# Fitting an antibody Fv to the Arf-GAP domain of human ACAP2

The chemical problem at this site was to cover exposed hydrophobic side chains while accommodating the lysines, arginines and glutamates scattered among them. The target was the Arf-GAP domain of human Arf-GAP with coiled-coil, ANK repeat and PH domain-containing protein 2 (ACAP2). All structures were computed, and every statement about binding is a prediction from those models rather than a measurement.

Target sequence: ESALQRVQCIPGNASCCDCGLADPRWASINLGITLCIECSGIHRSLGVHFSKVRSLTLDTWEPELLKLMCELGNDVINRVYEANVEKMGIKKPQPGQRQEKEAYIRAKYVERKFVDKYSISL

Starting Fv: VH: QVQLVQSGAEVKKPGASVKVSCKAFGYTFTIHEIHWVRQAPGQGLEWVGWISPVVGETNYAQKFQGRVTMTRDTSISTAYMELSRLRSDDTAVYYCARYVIFQAALDIWGQGTMVTVSS VL: DIQMTQSPSSVSASVGDRVTIACRASESVELLLNWYQQRPGKAPQLLIYAASTLQSGVPSRFSGSGSGTDFTLTINSLQPEDFATYYCQQFYKLPLTFGGGTKLEIK

Here is the predicted structure of the unmutated complex.
């Protein structure tokens, strides 16, 4: 069973964590999320201490890394990083809105503008 | 509870190497990066680098590049830092600390390991 | 490298006092600024992350503020256990860097 199949079947992972585009083929292995190609490119610009991108189709996936992805995933991570998006009236960017996606992704992961004031520990 | 427990103090001569261990308890070791930070006597804190336990990937401060090696053994939830070609100004307490990505912070620190380099 | 400058380097205060410690970054670190407390002979402990968010278990007399380059740690109604050294630390850019520390002593 391929890494793509295993990771995409995790709840929330069938669409890009940030923009919702179907069939995401990239992941951030330190965040534990799936990403479309455009959002993955934006994540690379953040720096490895924020997001470490890997291809679900072209890269090797160690068993412990796959297990970690199963313990995380878009739904779990967005409960932290998008905790206040609805309250704040923030509209998530749509597929194809590159400028909006760049601003959103930076606000979400670097600035942590939408995170609940209280930390989550895993 | 959640804690990091480090190996005991070391006394070394210049030119030698030291390897400090950091054992994790009470959480899934592979989820969080382990950072190493040192503190010379009476001085502030200096970042040495980190290791990602799940894949073994590392990042070192340039000052230590070529002299430091960080490794881990996931079967015993332990990270290691080895510093080679020791000099007297490497005398410091070496801390390991757990990085929590959601906080962008080091939330749990080991007790520290004193490394003394003297002739 | 981002240089972190703390002031003052030391401060003497009494139990019950309000103390303010400043931290300045050489370039913007946005909100990615942490505060650690280090009691004598002990490891640092995370006090505040993201400039103003208190770590779990930290008393409400501690507060952090600031963004960009200028940050402040405030301790209201100083307690005996608060006499320690305080470090700011940026997580915006590698290498990660700490301020030089502020030693808080009993007057």
């Amino acid at each position: 069973e391929s890494a793509l199949q295993r990771v995409q079947c995790i709840p929330g992972n069938a669409s890009c964590c940030d923009c919702g585009l179907a069939d995401p083929r990239w992941a951030s292995i330190n965040l534990g999320i799936t990403l479309c190609i455009e959002c993955s490119g934006i994540h690379r610009s953040l720096g490895v201490h924020f997001s470490k991108v890997r291809s679900l189709t072209l890269d090797t996936w160690e068993p412990e890394l796959l297990k970690l992805m199963c313990e995380l995933g878009n739904d779990v991570i967005n409960r932290v990083y998008e905790a206040n998006v609805e309250k704040m009236g923030i509209k998530k960017p749509q597929p194809g809105q590159r400028q909006e996606k760049e601003a959103y992704i930076r606000a979400k992961y670097v600035e942590r503008k939408f995170v609940d004031k209280y930390s989550i520990s895993l | 509870q959640v804690q990091l427990v480090q190996s005991g103090a070391e006394v070394k001569k210049p030119g030698a190497s030291v390897k400090v261990s950091c054992k994790a308890f009470g959480y899934t070791f592979t989820i969080h990066e382990i950072h190493w930070v040192r503190q010379a006597p009476g001085q502030g804190l200096e970042w040495v680098g980190w290791i990602s336990p799940v894949v073994g990937e590392t990042n070192y401060a340039q000052k230590f590049q070529g002299r430091v090696t960080m490794t881990r053994d996931t079967s015993i939830s332990t990270a290691y830092m080895e510093l080679s070609r020791l000099r007297s100004d490497d005398t410091a307490v070496y801390y390991c600390a757990r990085y929590v990505i959601f906080q962008a912070a080091l939330d749990i620190w080991g007790q520290g390991t004193m490394v003394t380099v003297s002739s | 490298d981002i240089q972190m400058t703390q002031s003052p380097s030391s401060v003497s205060a009494s139990v019950g006092d309000r103390v303010t410690i400043a931290c300045r970054a050489s370039e913007s670190v946005e909100l990615l600024l942490n505060w650690y407390q280090q009691r004598p002979g002990k490891a640092p402990q995370l006090l505040i992350y993201a400039a103003s968010t208190l770590q779990s278990g930290v008393p409400s007399r501690f507060s952090g503020s600031g963004s960009g380059t200028d940050f402040t740690l405030t301790i209201n109604s100083l307690q005996p256990e608060d006499f320690a050294t305080y470090y700011c630390q940026q997580f915006y850019k590698l290498p990660l860097t700490f301020g030089g520390g502020t030693k808080l002593e009993i007057k």

H: and L: mark the antibody's heavy and light chains, and unprefixed residues belong to the target. Numbering is sequential along each chain. Each variant was built on the best design so far, called the template, and compared with it.

## The CDR3 tyrosines beside His49

Variant 1 combined H:Tyr99→Ala with L:Tyr92→Asn, and the modelled interface deteriorated sharply. In the template, H:Tyr99 of CDR-H3 hydrogen-bonded to the backbone of His49, on a target loop. L:Tyr92 of CDR-L3 bonded to His49 through its own backbone and also to Arg106. The variant could not be placed reliably, and the two mutations' effects could not be separated.

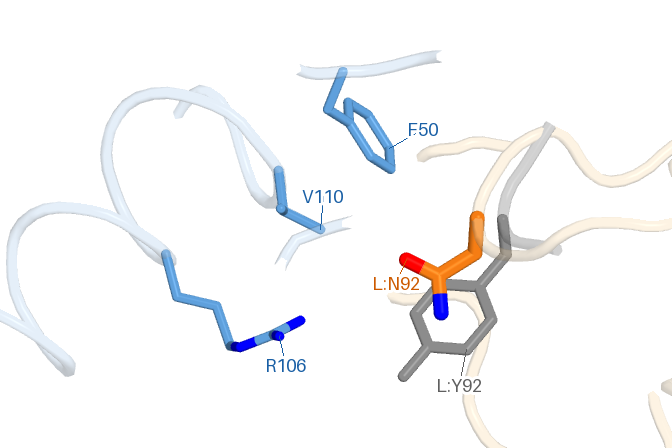
L:Tyr92→Asn near Phe50, Arg106 and Val110, with the old side chain gray, the new one orange and target residues blue. Throughout, dashed lines are the polar contacts of just the one model drawn; some don't hold up in repeat predictions, and the text doesn't count them.

Variant 2, H:Tyr99→Ser alone, was computed to be strongly unfavorable. Again, no dependable binding geometry emerged. Serine keeps a hydroxyl but holds it much closer to the main chain, suggesting that tyrosine's reach toward His49, its aromatic bulk, or both were needed.

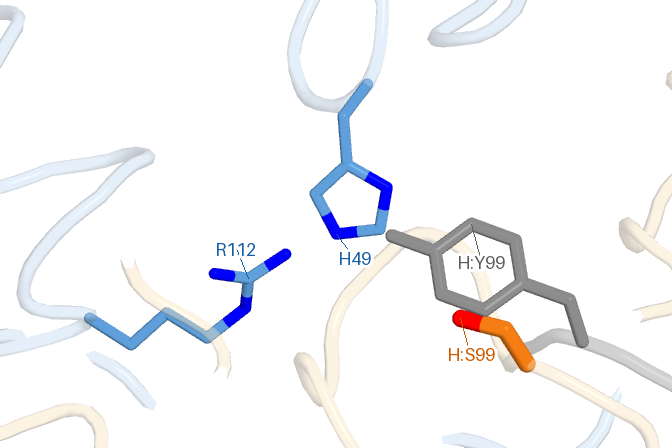
H:Tyr99→Ser, shown with His49 and Arg112.

## The CDR1 loops and the facing helices

Variant 3, H:Thr30→Tyr in CDR-H1, had a neutral predicted effect. Threonine had only grazed Glu64 and Leu68, whereas tyrosine lay against Lys67 and Leu68 and hydrogen-bonded to Glu71. However, H:Ile31 lost Leu68 and L:Leu32 lost Val110, which may have cancelled the gain. The template kept threonine.

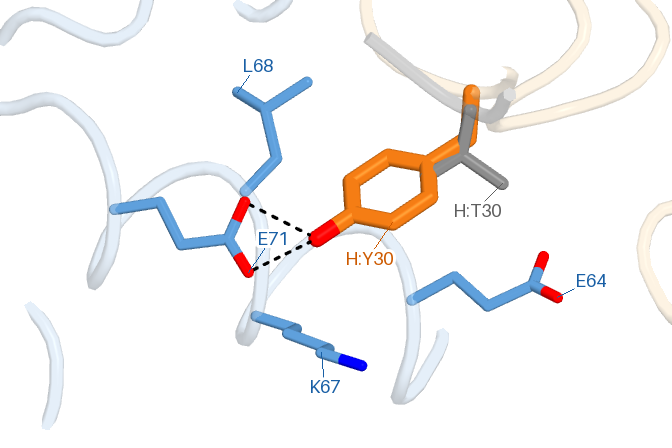
H:Thr30→Tyr beside Glu64, Lys67, Leu68 and Glu71.

Variant 4 paired H:Ile31→Phe with L:Glu30→Leu and outperformed the template in silico. Phenylalanine retained isoleucine's contact with Leu68 and extended along the helix to Glu71. In CDR-L1, leucine gave up a salt bridge to Arg106 but removed a negative charge near Glu111. It only brushed Val110 and Glu111, while L:Tyr92 gained contact with Val110. Broader packing, reduced repulsion or both could explain the result. Both mutations were carried forward.

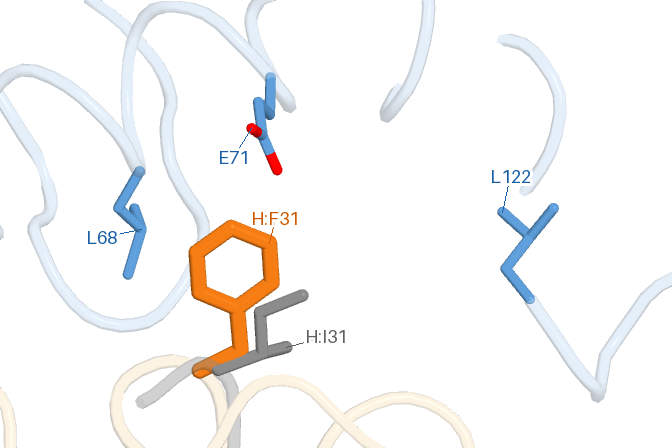
H:Ile31→Phe with Leu68, Glu71 and Leu122.

## CDR-H3 and the light chain around Arg112

Variant 5 introduced H:Leu102 through H:Phe102→Leu, together with L:Leu32→Tyr and L:Ser52→Asp, and was expected to enhance affinity. The smaller CDR-H3 residue kept Val80, Tyr81 and Leu122, lost Ile77 and Ile120, and made a backbone hydrogen bond to Arg112.

Where L:Leu32 had touched Phe50, tyrosine also covered Val110 and Arg112, hydrogen-bonding to Arg112 and to the backbones of Tyr109 and Val110. In CDR-L2, aspartate turned a marginal contact with Lys117 into a salt bridge. Nearby, L:Tyr92 moved from Val110 to Phe50, and L:Leu94 lost His49. The new polar partnerships plausibly helped, although this variant isolated none of them. All three mutations entered the template.

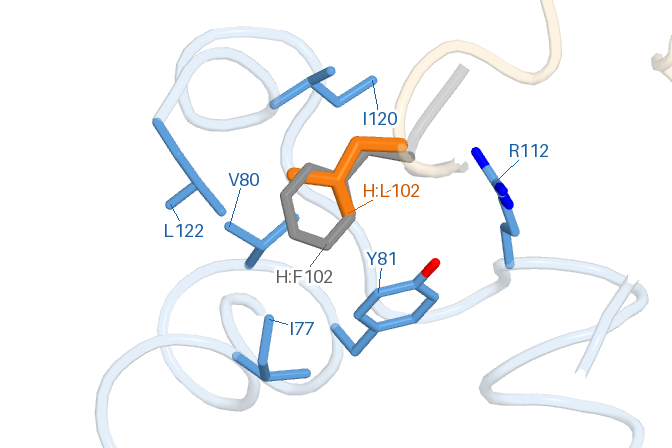
H:Phe102→Leu among Ile77, Val80, Tyr81, Arg112, Ile120 and Leu122.

Variant 6, H:Ile101→Phe, left predicted binding essentially unchanged. Both side chains rested on Asn30 and Leu31, and the backbone bond to Arg112 persisted. The ring added Phe50, but H:Val55 lost Ile29, L:Phe91 lost His49, and H:Glu57 switched its salt bridge from Arg54 to Lys52. The extra bulk seemed merely to redistribute contacts, and isoleucine stayed.

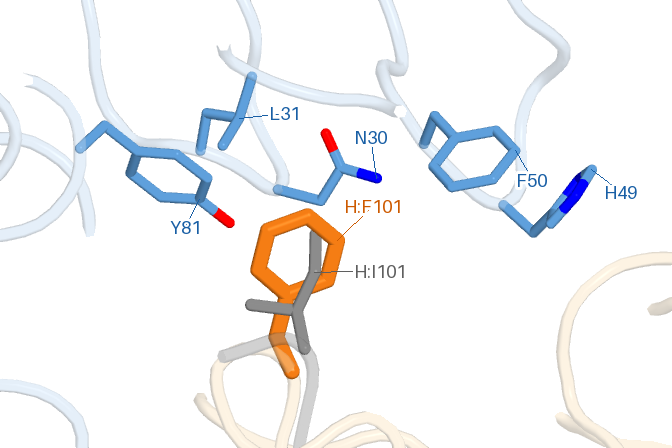
H:Ile101→Phe with Asn30, Leu31, His49, Phe50 and Tyr81.

## The Leu68 helix and the His49 loop

Variant 7 carried H:Phe31→Tyr, H:Val55→Trp and L:Tyr92→His, and the predicted effect was strongly negative. In the template, H:Phe31 had covered Leu68 and Glu71, H:Val55 had met Ile29 and Leu65, and L:Tyr92 had engaged His49 and Phe50. The new complex was too uncertain to interpret. Tryptophan may have been too large for valine's space, but no mutation could be singled out, and none was kept.

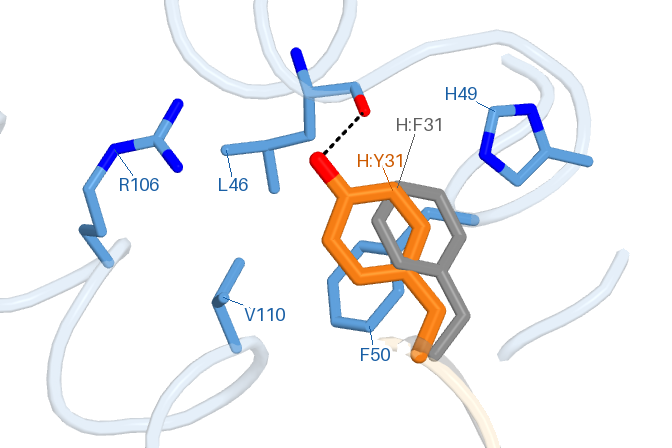
H:Phe31→Tyr, with the old binder laid onto the new pose and Leu46, His49, Phe50, Arg106 and Val110 drawn.

With variant 8, L:Phe91→Asp in CDR-L3, the modelled interface improved. Phenylalanine had simply leaned on His49, whereas aspartate hydrogen-bonded to it through both backbone and side chain. H:Tyr99 and L:Leu94 also settled against His49, although L:Tyr92 lost its backbone bond there. A carboxylate can accept a hydrogen bond from an imidazole, which probably made it the more suitable partner. The mutation was retained.

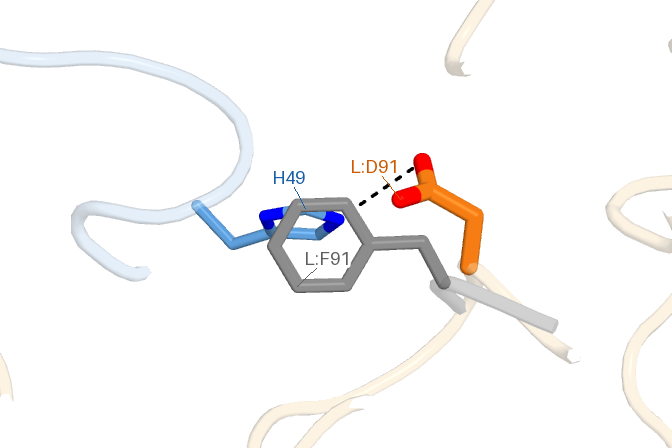
L:Phe91→Asp next to His49.

Variant 9, L:Tyr92→Leu, performed about as well as the template in silico and was not adopted. Tyrosine's packing against Phe50 gave way to glancing contacts with His49 and Phe50. Elsewhere, H:Val54 gained Leu68, L:Tyr49 gained Ile120 and H:Ile101 lost Asn30. The ring appeared dispensable, at least with L:Asp91 present.

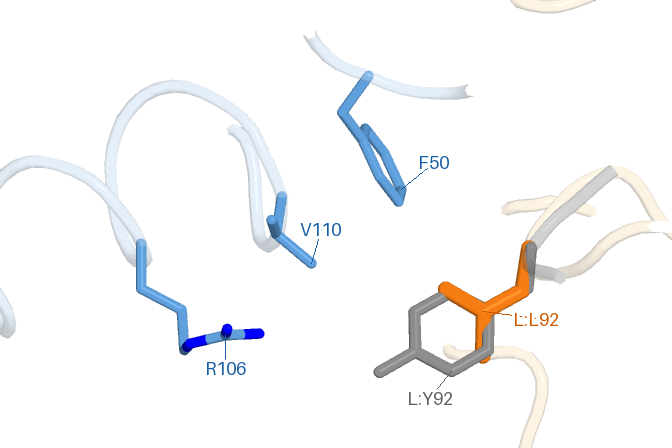
L:Tyr92→Leu near Phe50, Arg106 and Val110.

## CDR-H2 and the Ile29 loop

Variant 10, H:Val54→Met, was computed to be slightly favorable and became the template. Valine had contacted Glu64 and Leu65. Methionine kept both and reached Ile29 and Leu68, while H:Phe31 picked up Lys67. A longer, flexible side chain probably filled the space between loop and helix a little better.

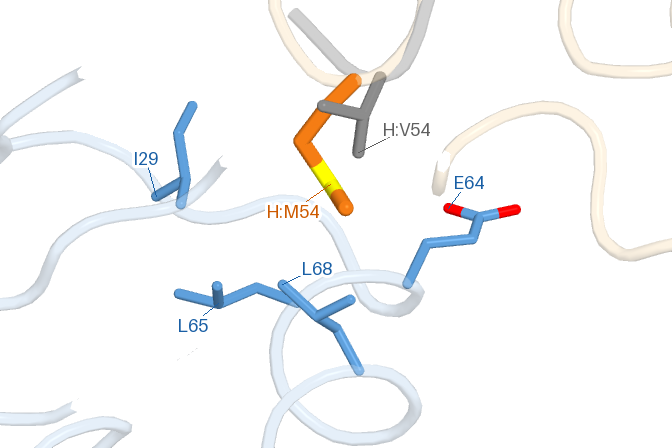
H:Val54→Met with Ile29, Glu64, Leu65 and Leu68.

For variant 11, H:Ser52→Phe, the predicted effect was positive. Serine had scarcely reached Lys52, but phenylalanine lay against Ile29, Asn30 and Lys52, while H:Met54 relinquished Ile29. The ring likely occupied underfilled space, where lysine's methylene groups could offer a nonpolar surface. This mutation was carried forward.

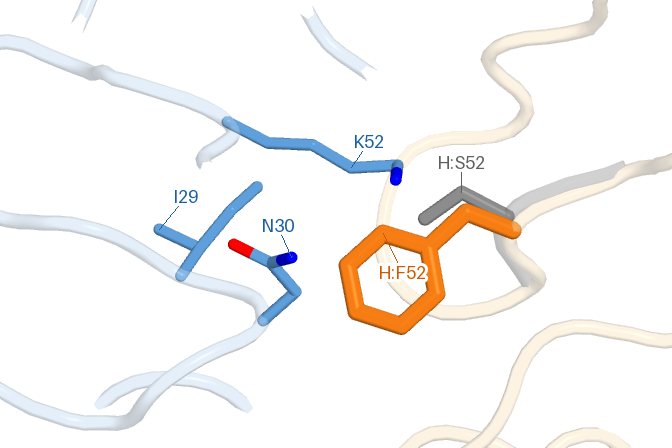
H:Ser52→Phe beside Ile29, Asn30 and Lys52.

## The Ile120 and Glu71 sides of the site

Variant 12, L:Tyr49→Gln in the framework, was computed to be neutral. Either residue made only faint contact with Ile120, which probably explains the tolerance. H:Val55 gained Glu62 while some packing against Asn30, Val110 and Arg112 disappeared. The template stood.

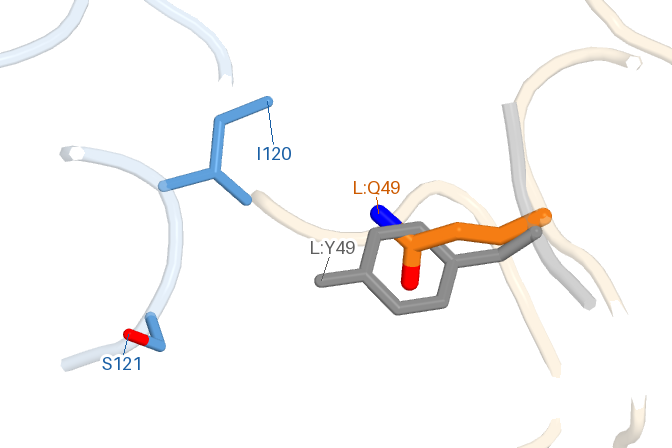
L:Tyr49→Gln near Ile120 and Ser121.

Variant 13 combined H:Phe31→His with H:Phe52→Tyr and was expected to leave affinity about the same. Histidine kept Leu68, lost Lys67 and replaced packing against Glu71 with a hydrogen bond. Tyrosine preserved its predecessor's contacts and bonded to the Ile29 backbone. H:Gln103 gained Leu122, but H:Thr30 lost Glu64. The new bonds may only have repaid the cost of taking polar groups out of water, and neither mutation was kept.

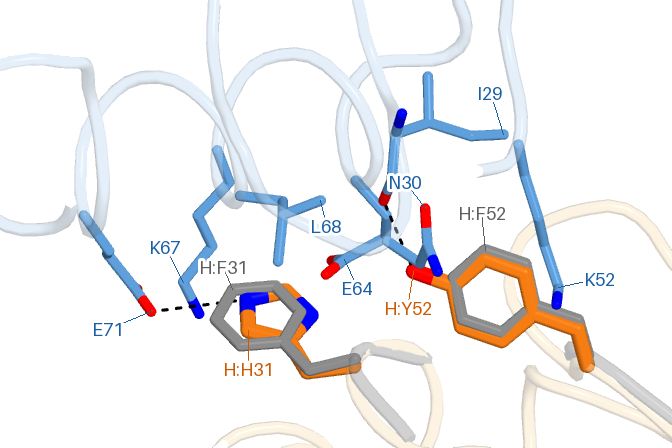
H:Phe52→Tyr and H:Phe31→His with Ile29, Asn30, Lys52, Glu64, Lys67, Leu68 and Glu71.

Variant 14, H:Phe31→His alone, roughly matched the template in silico. Histidine covered Lys67 and Leu68, as phenylalanine had, and hydrogen-bonded to Glu71. Added contacts from H:Thr28 to Lys67 and from H:Met54 to Ile29 brought no net benefit. Either ring apparently suited this helix, and phenylalanine remained.

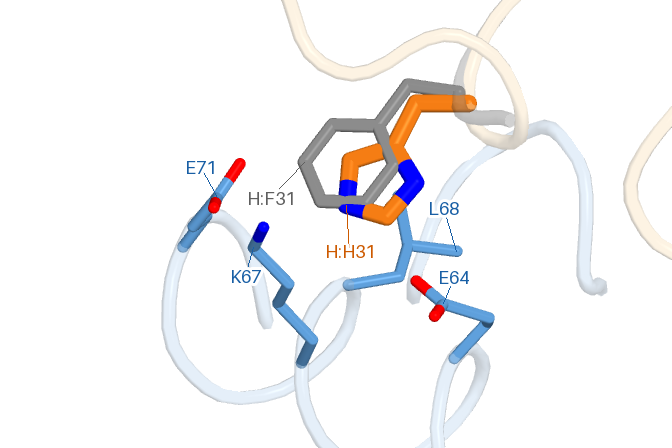
H:Phe31→His beside Glu64, Lys67, Leu68 and Glu71.

Variant 15, the reversion H:Leu102→Phe, made no appreciable predicted difference, so leucine stayed. Phenylalanine kept Tyr81, Leu122 and the backbone bond to Arg112 and added Ile77 and Ile120, while H:Thr30 lost its hydrogen bond to Glu64. This suggested that variant 5 owed its gain mainly to one or both light-chain mutations.

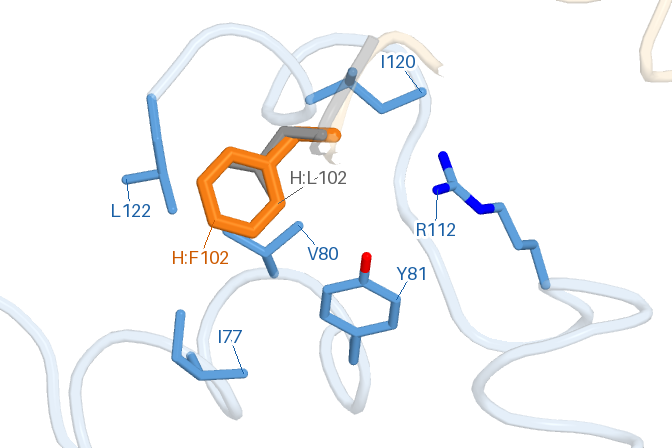
H:Leu102→Phe among Ile77, Val80, Tyr81, Arg112, Ile120 and Leu122.

## The whole interface

The best design was variant 11, which far outperformed the starting Fv in silico and had a confidently modelled interface. It carried H:Ile31→Phe, H:Ser52→Phe, H:Val54→Met, H:Phe102→Leu, L:Glu30→Leu, L:Leu32→Tyr, L:Ser52→Asp and L:Phe91→Asp.

Final Fv: VH: QVQLVQSGAEVKKPGASVKVSCKAFGYTFTFHEIHWVRQAPGQGLEWVGWIFPMVGETNYAQKFQGRVTMTRDTSISTAYMELSRLRSDDTAVYYCARYVILQAALDIWGQGTMVTVSS VL: DIQMTQSPSSVSASVGDRVTIACRASESVLLYLNWYQQRPGKAPQLLIYAADTLQSGVPSRFSGSGSGTDFTLTINSLQPEDFATYYCQQDYKLPLTFGGGTKLEIK

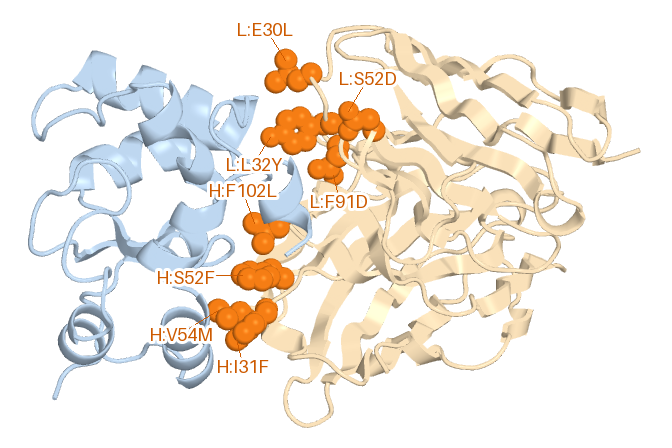
The final complex, with the target pale blue, the binder pale orange and side chains that differ from the start as orange spheres.

At His49, the predictions favored tyrosine at H:99 and a hydrogen-bonding aspartate at L:91. Across Ile29 and the Leu68 helix, they favored rings at H:52 and probably H:31, with a slight preference for methionine at H:54. Hydrophobic residues at H:101 and H:102, aliphatic or aromatic, supported backbone bonds to Arg112. Tyrosine at L:32, aspartate at L:52 facing Lys117 and an uncharged L:30 near Glu111 were favored as parts of combinations. Salt bridges from H:Glu33 to Lys52 and from H:Glu57 to Arg54 completed the modelled interface.

The predictions argued against shrinking H:Tyr99 and against combining H:Tyr31, H:Trp55 and L:His92. They also gave little reason to add bulk or hydrogen bonds where doing so cost contacts elsewhere.